Q: The target is a Streptomyces TetR family transcriptional regulator C-terminal domain-containing protein.

Target sequence: GTDVTMLAAEGLSATERLRAHFAAQASRTSTTGVEYGCLLMTMASEGPTVGDEVGDVVRRSLAAWVGVLAPVIEEGQRSGEITSQEPASDLAAFLIDAFEGAGLRGKATRDEDAAMRSLGLALNAIKA

Starting nanobody, numbered sequentially along the chain: QVQLQESGGGLVQAGGSLRLSCAVSGIISSSYVFYWYRQAPGKQRELVAIINSKGNTVYADSAKGRFTISRDNTKNTVYLQMDNLKPEDTAVYYCNADRGANYYWGQGTQVTVSS

Folding the sequences together gives this model.
Amino acid sequence: GTDVTMLAAEGLSATERLRAHFAAQASRTSTTGVEYGCLLMTMASEGPTVGDEVGDVVRRSLAAWVGVLAPVIEEGQRSGEITSQEPASDLAAFLIDAFEGAGLRGKATRDEDAAMRSLGLALNAIKA
Amino acid sequence: QVQLQESGGGLVQAGGSLRLSCAVSGIISSSYVFYWYRQAPGKQRELVAIINSKGNTVYADSAKGRFTISRDNTKNTVYLQMDNLKPEDTAVYYCNADRGANYYWGQGTQVTVSS
């Protein structure tokens, strides 16, 4: 499952916690085999070729990831650190998209920093 | 632009200590968050420790209780004190300066812990 340790880190701001969370996710792919998010994105891209049970797992897993990110984003919106007025769940999905999409591109281009760079750009886009 | 240069790596016996330094130069802002990462041969980079602009720190589980990140803004230097070192701590250690899209790496310093 999704490790939420960094999302709860005291002393860091909302966007610092979000960035630390994704940094930890990038690190964990080598210790747990197939990256949770990478596997989810691969399975999601298969669309109708996956069975209903697999599709349900993918949907629930992505929803769970959004669900743990959204409260931290809401905290940032309340504090003014995140100035975007979009729903926090949509912003969470946006961050996941930037991280996972660039992660796939980075594997193809041998760019280990692609995921975190794109995540950083996405965070800047929603911040004050 | 920001430039980072790590130093202080080397060979040490298990149980020993090292202090890594990350000298920061260029256009420097107190708003940067600094990270230490490490990369063992054949593995992806992993997060070790974070220190934010207010001096608050967060550690990966592998580093808790043994490693201490600190910053000295008068010397523009970030440190990683590593105590009770273990062979599994063997890696190239990288300093990273982060202000969102402004994301800078040092060249790395090798730490080798012999059993």

A: Every structure and effect described here is a model's prediction, plausible but untested by experiment.

Q: What does Val33→Leu, in the binder's CDR1, do to complex formation?

A: Complex formation is predicted to be favoured, making this the best design so far. Valine rests against target Glu16, while the longer leucine also reaches Arg19, probably covering more of their nonpolar stems. Binder Leu47 and Ile50 gain contact with target Ala24 and Ala20, respectively.

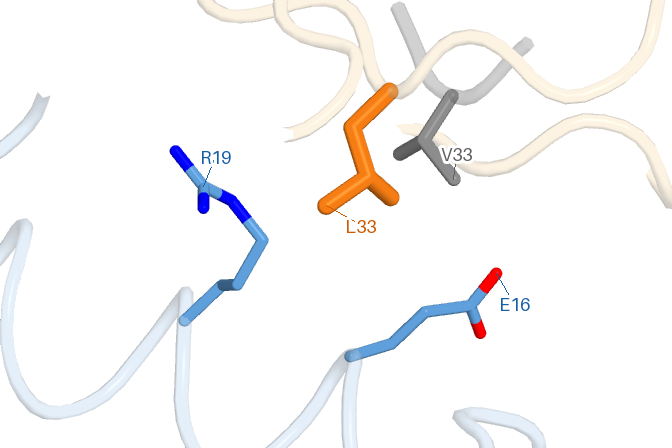
Val33→Leu beside target Glu16 and Arg19, with the old side chain gray, the new one orange and target residues blue. Here and below, any dashes link polar atoms that lie close in one sampled model; the text goes by what most predictions agree on, which may be fewer bonds.

Q: How would you categorise Asn52→Tyr with Gly100→Tyr?

A: Strongly affinity-reducing, by prediction, so both are dropped. In CDR2, Asn52 hydrogen-bonds to target Glu16 and the Gly11 backbone; tyrosine bonds to the Glu16 backbone instead. In CDR3, Tyr100 loses glycine's backbone bond to target Arg19 and only grazes Asn124. Either substitution could be responsible.

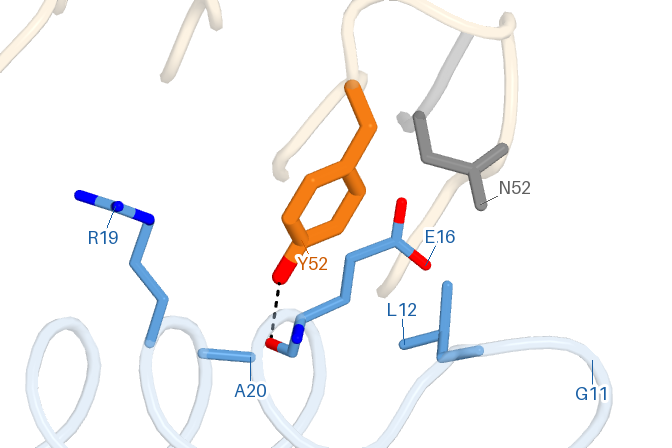
Asn52→Tyr near target Gly11, Leu12 and Glu16.

Q: What is the expected effect of Tyr32→Asn with Tyr103→Leu?

A: They are expected to enhance binding, and both are kept. Neither residue at 32 makes steady contact here. CDR3's Leu103 lies against target Asp113 and Met116, as tyrosine does, and binder Arg45 gains a salt bridge to Asp113. Leucine plausibly suits the nonpolar methionine, but the credit cannot be divided.

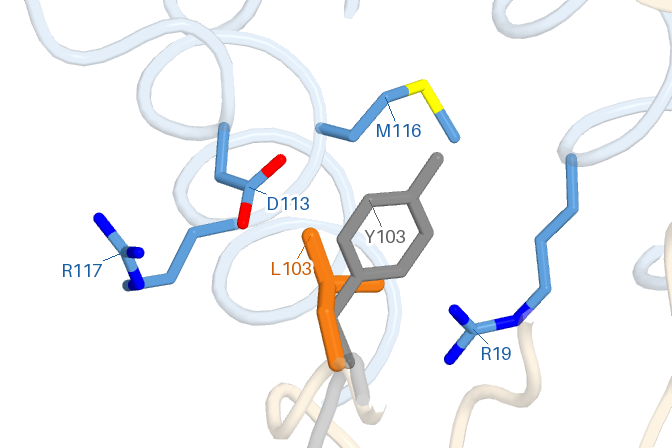
Tyr103→Leu near target Asp113 and Met116.

Q: How does complex formation fare with Tyr35→Phe, Asp98→Leu and Ala101→Arg?

A: It is predicted to be strongly disfavoured, with no reliable binding arrangement, so none stays. Binder Asp98 gives up its salt bridge to target Arg19, and arginine may crowd the spot where Ala101 meets target Gly120 and Leu121. Binder Tyr35, which brushes target Arg19 and Ala23, loses its hydroxyl.

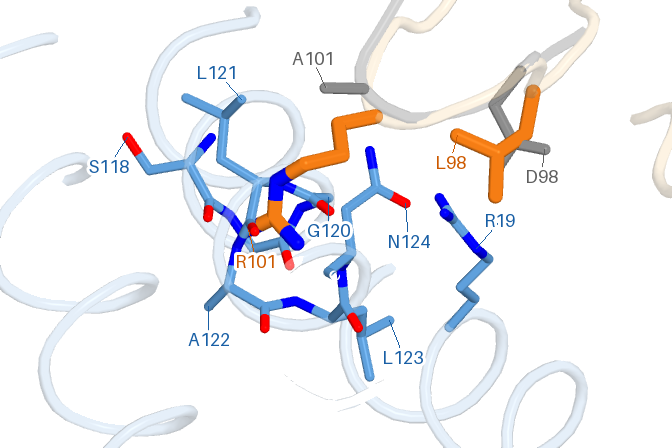
Ala101→Arg and Asp98→Leu, laid onto the earlier pose, near target Arg19, Gly120 and Leu121.

Q: Which category fits Asn52→Thr with Tyr59→Phe?

A: The predicted category is strongly affinity-reducing, and the pair is discarded. The model cannot place this binder confidently. Binder Tyr59 hardly reaches target Met6, so the likelier cause is threonine being too short to reproduce Asn52's bonds to target Gly11 and Glu16.

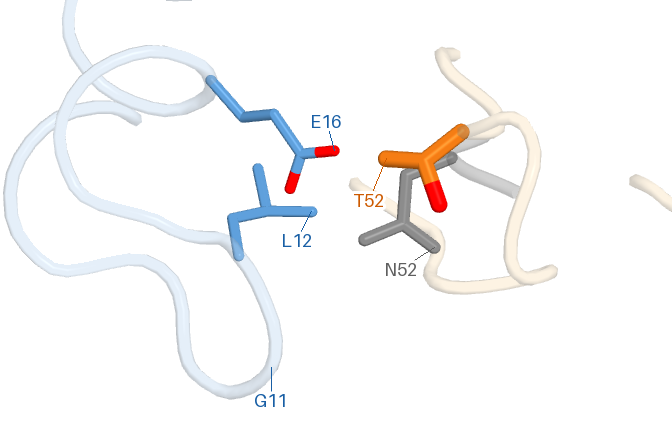
Asn52→Thr near target Gly11, Leu12 and Glu16.

Q: What should Tyr59→Leu with Gly100→Asn do to binding?

A: Little effect is expected, and neither is adopted. Leucine skims target Met6 just as tyrosine does. Binder Asn100 loses the backbone bond to target Arg19 and grazes Asn124, suggesting that bond is dispensable.

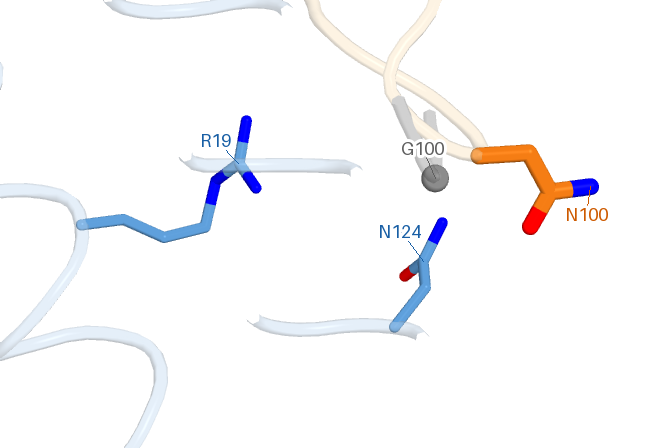
Gly100→Asn near target Arg19 and Asn124.

Q: What do you predict for the complex with Leu33→Gly, Asn52→Val and Leu103→Lys?

A: Its formation is strongly disfavoured in the model, with no dependable pose, so all are rejected. Glycine removes the side chain covering target Glu16 and Arg19, valine cannot make asparagine's side-chain hydrogen bonds, and lysine brings charge beside target Met116. Any of these could matter.

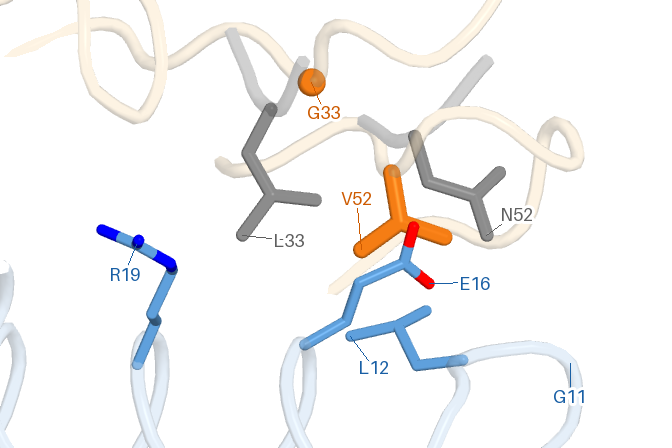
Asn52→Val and Leu33→Gly, laid onto the earlier pose, near target Gly11, Glu16 and Arg19.

Q: How do you classify Leu33→Tyr with Tyr35→Glu?

A: As strongly affinity-reducing in the prediction; neither carries forward. Binder Tyr33 retains leucine's contacts with target Glu16 and Arg19, Glu35 turns a glancing contact into a salt bridge with Arg19, and binder Gln39 bonds to target Glu112. These contacts do not explain the decline.

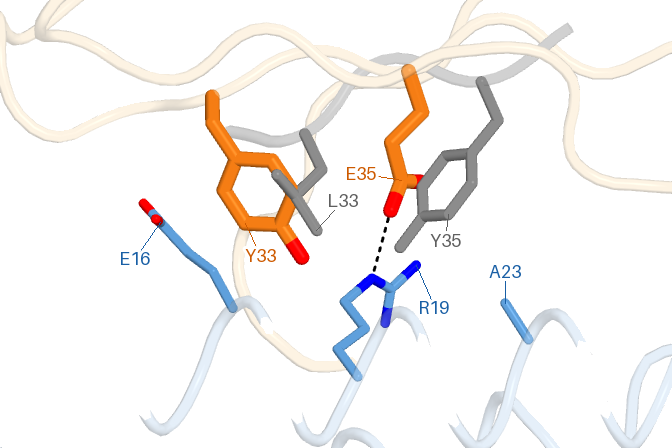
Leu33→Tyr and Tyr35→Glu near target Glu16, Arg19 and Ala23.

Q: What effect is expected from Ser53→Arg, Asn56→Gly and Asp98→Asn?

A: Binding is expected to improve, and all three join the best design so far. Position 53 makes no steady contact either way, and Gly56 touches target Gly11 more lightly than asparagine. Binder Asn98 replaces the salt bridge to target Arg19 with a hydrogen bond, while binder Tyr35 gains a bond to Arg19 and Gly100 loses one. No substitution is isolated, but a negative charge at 98 appears unnecessary.

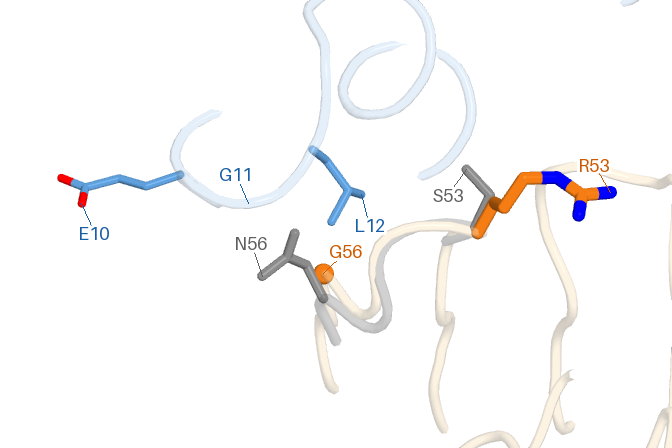
Asn56→Gly and Ser53→Arg near target Glu10, Gly11 and Leu12.

Q: How does complex formation respond to Leu33→Tyr with Leu103→Ile?

A: It is predicted to be heavily disfavoured, without a credible pose, so both leucines stay. Tyrosine may be too bulky against target Glu16 and Arg19, having now appeared in two poor candidates. Isoleucine's earlier branching could also fit badly against target Asp113 and Met116.

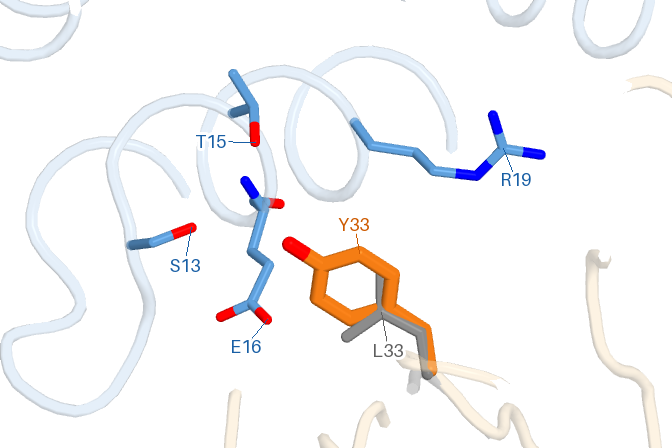
Leu33→Tyr, laid onto the earlier pose, near target Glu16 and Arg19.

Q: Where does Ile50→Asn fall?

A: It is predicted to be strongly affinity-reducing and is set aside. CDR2's Ile50 sits against target Ala20, and with asparagine no convincing pose emerges. Alanine's methyl offers an amide no hydrogen-bond partner, so this spot probably needs a hydrophobic side chain.

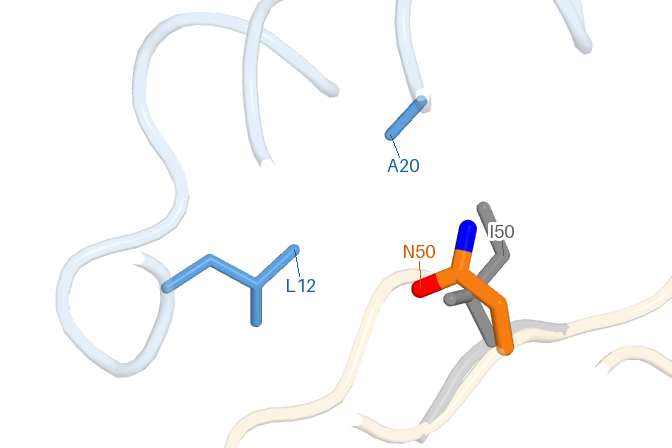
Ile50→Asn, laid onto the earlier pose, near target Leu12 and Ala20.

Q: What is the expected effect of Ser31→Asp?

A: Essentially none on predicted binding, so serine stays. It has no steady contact, whereas aspartate forms a salt bridge with target Lys127. Binder Tyr35 and Asn98 lose their hydrogen bonds to target Arg19 as Gly100 regains its own, so gains and losses may cancel.

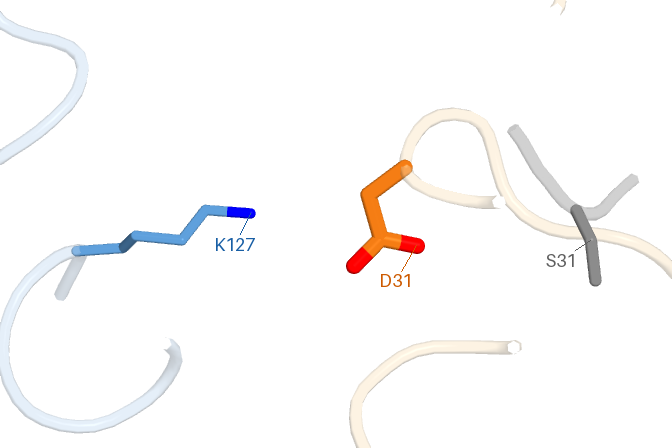
Ser31→Asp beside target Lys127, with the old binder laid onto the new pose.

Q: What does Phe34→Val do to complex formation?

A: It is predicted to leave it about unchanged and is not retained. Neither CDR1 side chain steadily touches the target. Binder Tyr35 and Asn98 again lose their bonds to target Arg19, which suggests those bonds contribute little.

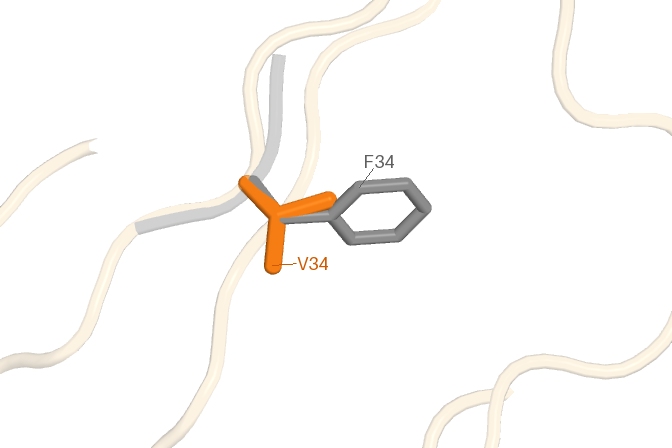
Phe34→Val, with no target residue close enough to be drawn.

Q: How would you categorise Gly56→Gln?

A: Strongly affinity-reducing, the model predicts, so glycine remains. Where glycine skims target Gly11 and Leu12, glutamine presses against Gly11 and bonds to its backbone, while binder Asn52 loses its own bond there. The shorter Asn56 coexists with that bond in earlier designs, so glutamine may be displacing a more useful interaction.

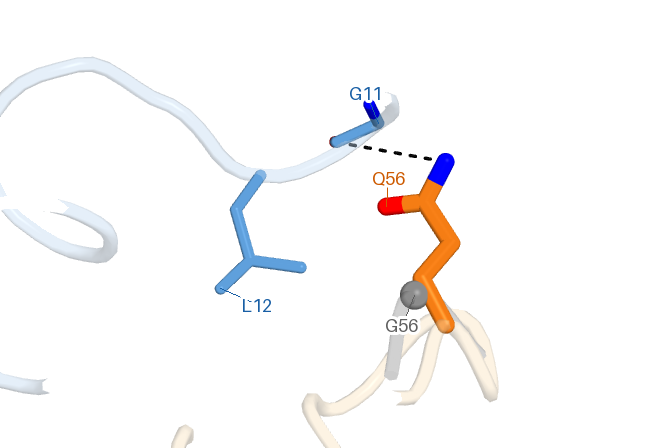
Gly56→Gln near target Gly11 and Leu12.

Q: What should Ile28→Thr, Ser31→Asp and Val58→Gly do to binding?

A: They are expected to have little effect, and none is kept. Positions 28 and 31 make no steady contact before or after. Glycine loosens Val58's contact with target Met6 and Ala9, and binder Tyr35 and Asn98 lose their bonds to target Arg19. Perhaps compensating, binder Asn52 meets target Leu12 and binder Asp61 bonds to target Thr5.

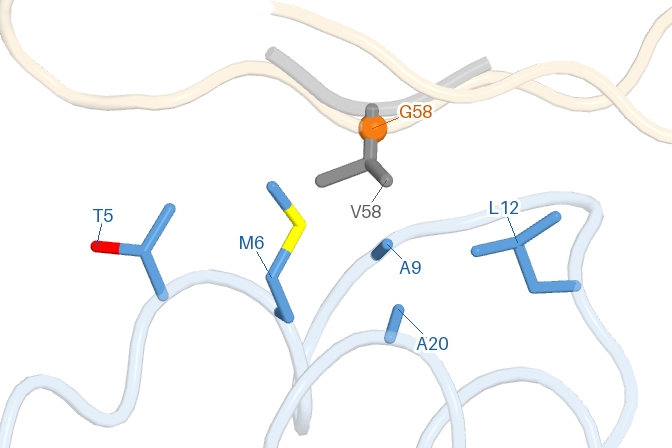
Val58→Gly near target Met6, Ala9 and Leu12.

Q: How does complex formation fare with Asn98→Lys?

A: It is predicted to be strongly disfavoured, so asparagine stays. Asn98 lies against target Arg19 and hydrogen-bonds to it, while the lysine candidate has no trustworthy pose. Since both aspartate and asparagine are accommodated, lysine's positive charge probably repels the arginine, though its length may also matter.

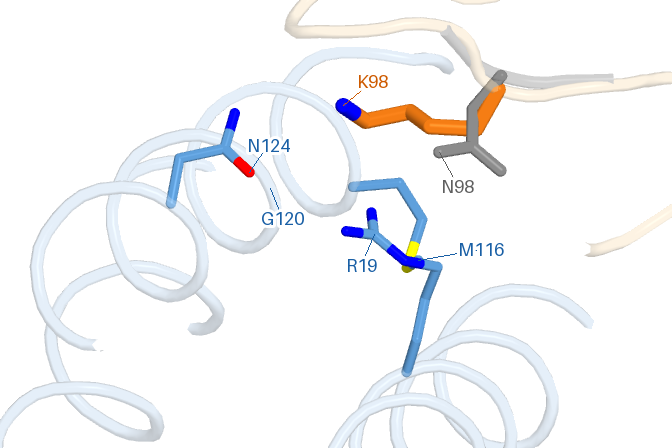
Asn98→Lys near target Arg19, Met116, Gly120 and Asn124.

Q: Which design is best overall?

A: The one carrying Tyr32→Asn, Val33→Leu, Ser53→Arg, Asn56→Gly, Asp98→Asn and Tyr103→Leu. Its modelled interface is confident, and it is predicted to bind far better than the start.

Final sequence: QVQLQESGGGLVQAGGSLRLSCAVSGIISSSNLFYWYRQAPGKQRELVAIINRKGGTVYADSAKGRFTISRDNTKNTVYLQMDNLKPEDTAVYYCNANRGANLYWGQGTQVTVSS

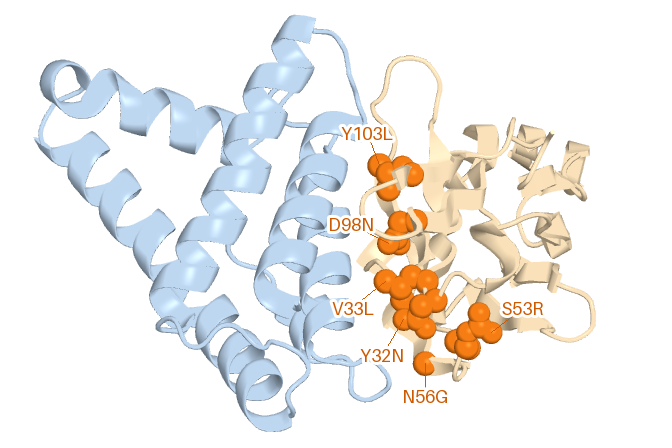
The whole final complex, with the target pale blue, the binder pale orange and side chains that differ from the start as orange spheres.

Q: What does this target want from a binder?

A: The predictions favour moderately sized hydrophobic side chains against its helices: Leu33 over target Glu16 and Arg19, Ile50 on target Ala20, and Leu103 by target Asp113 and Met116. Small Ala101 fits against target Gly120 and Leu121.

They also favour compact polar partners: Asn52 bridging target Gly11 and Glu16, and asparagine or aspartate at 98 beside target Arg19. In the final model, binder Asn32 also bonds to target Glu16, while framework Arg45 pairs with target Glu112 and Asp113, and framework Trp105 bonds to Asp113.

The clearest things to avoid are asparagine at 50, glutamine at 56 and lysine at 98. Replacing Asn52 or putting tyrosine at 33 also looks risky, though these appear only alongside other substitutions. An added salt bridge or hydrogen bond does not by itself promise better predicted binding.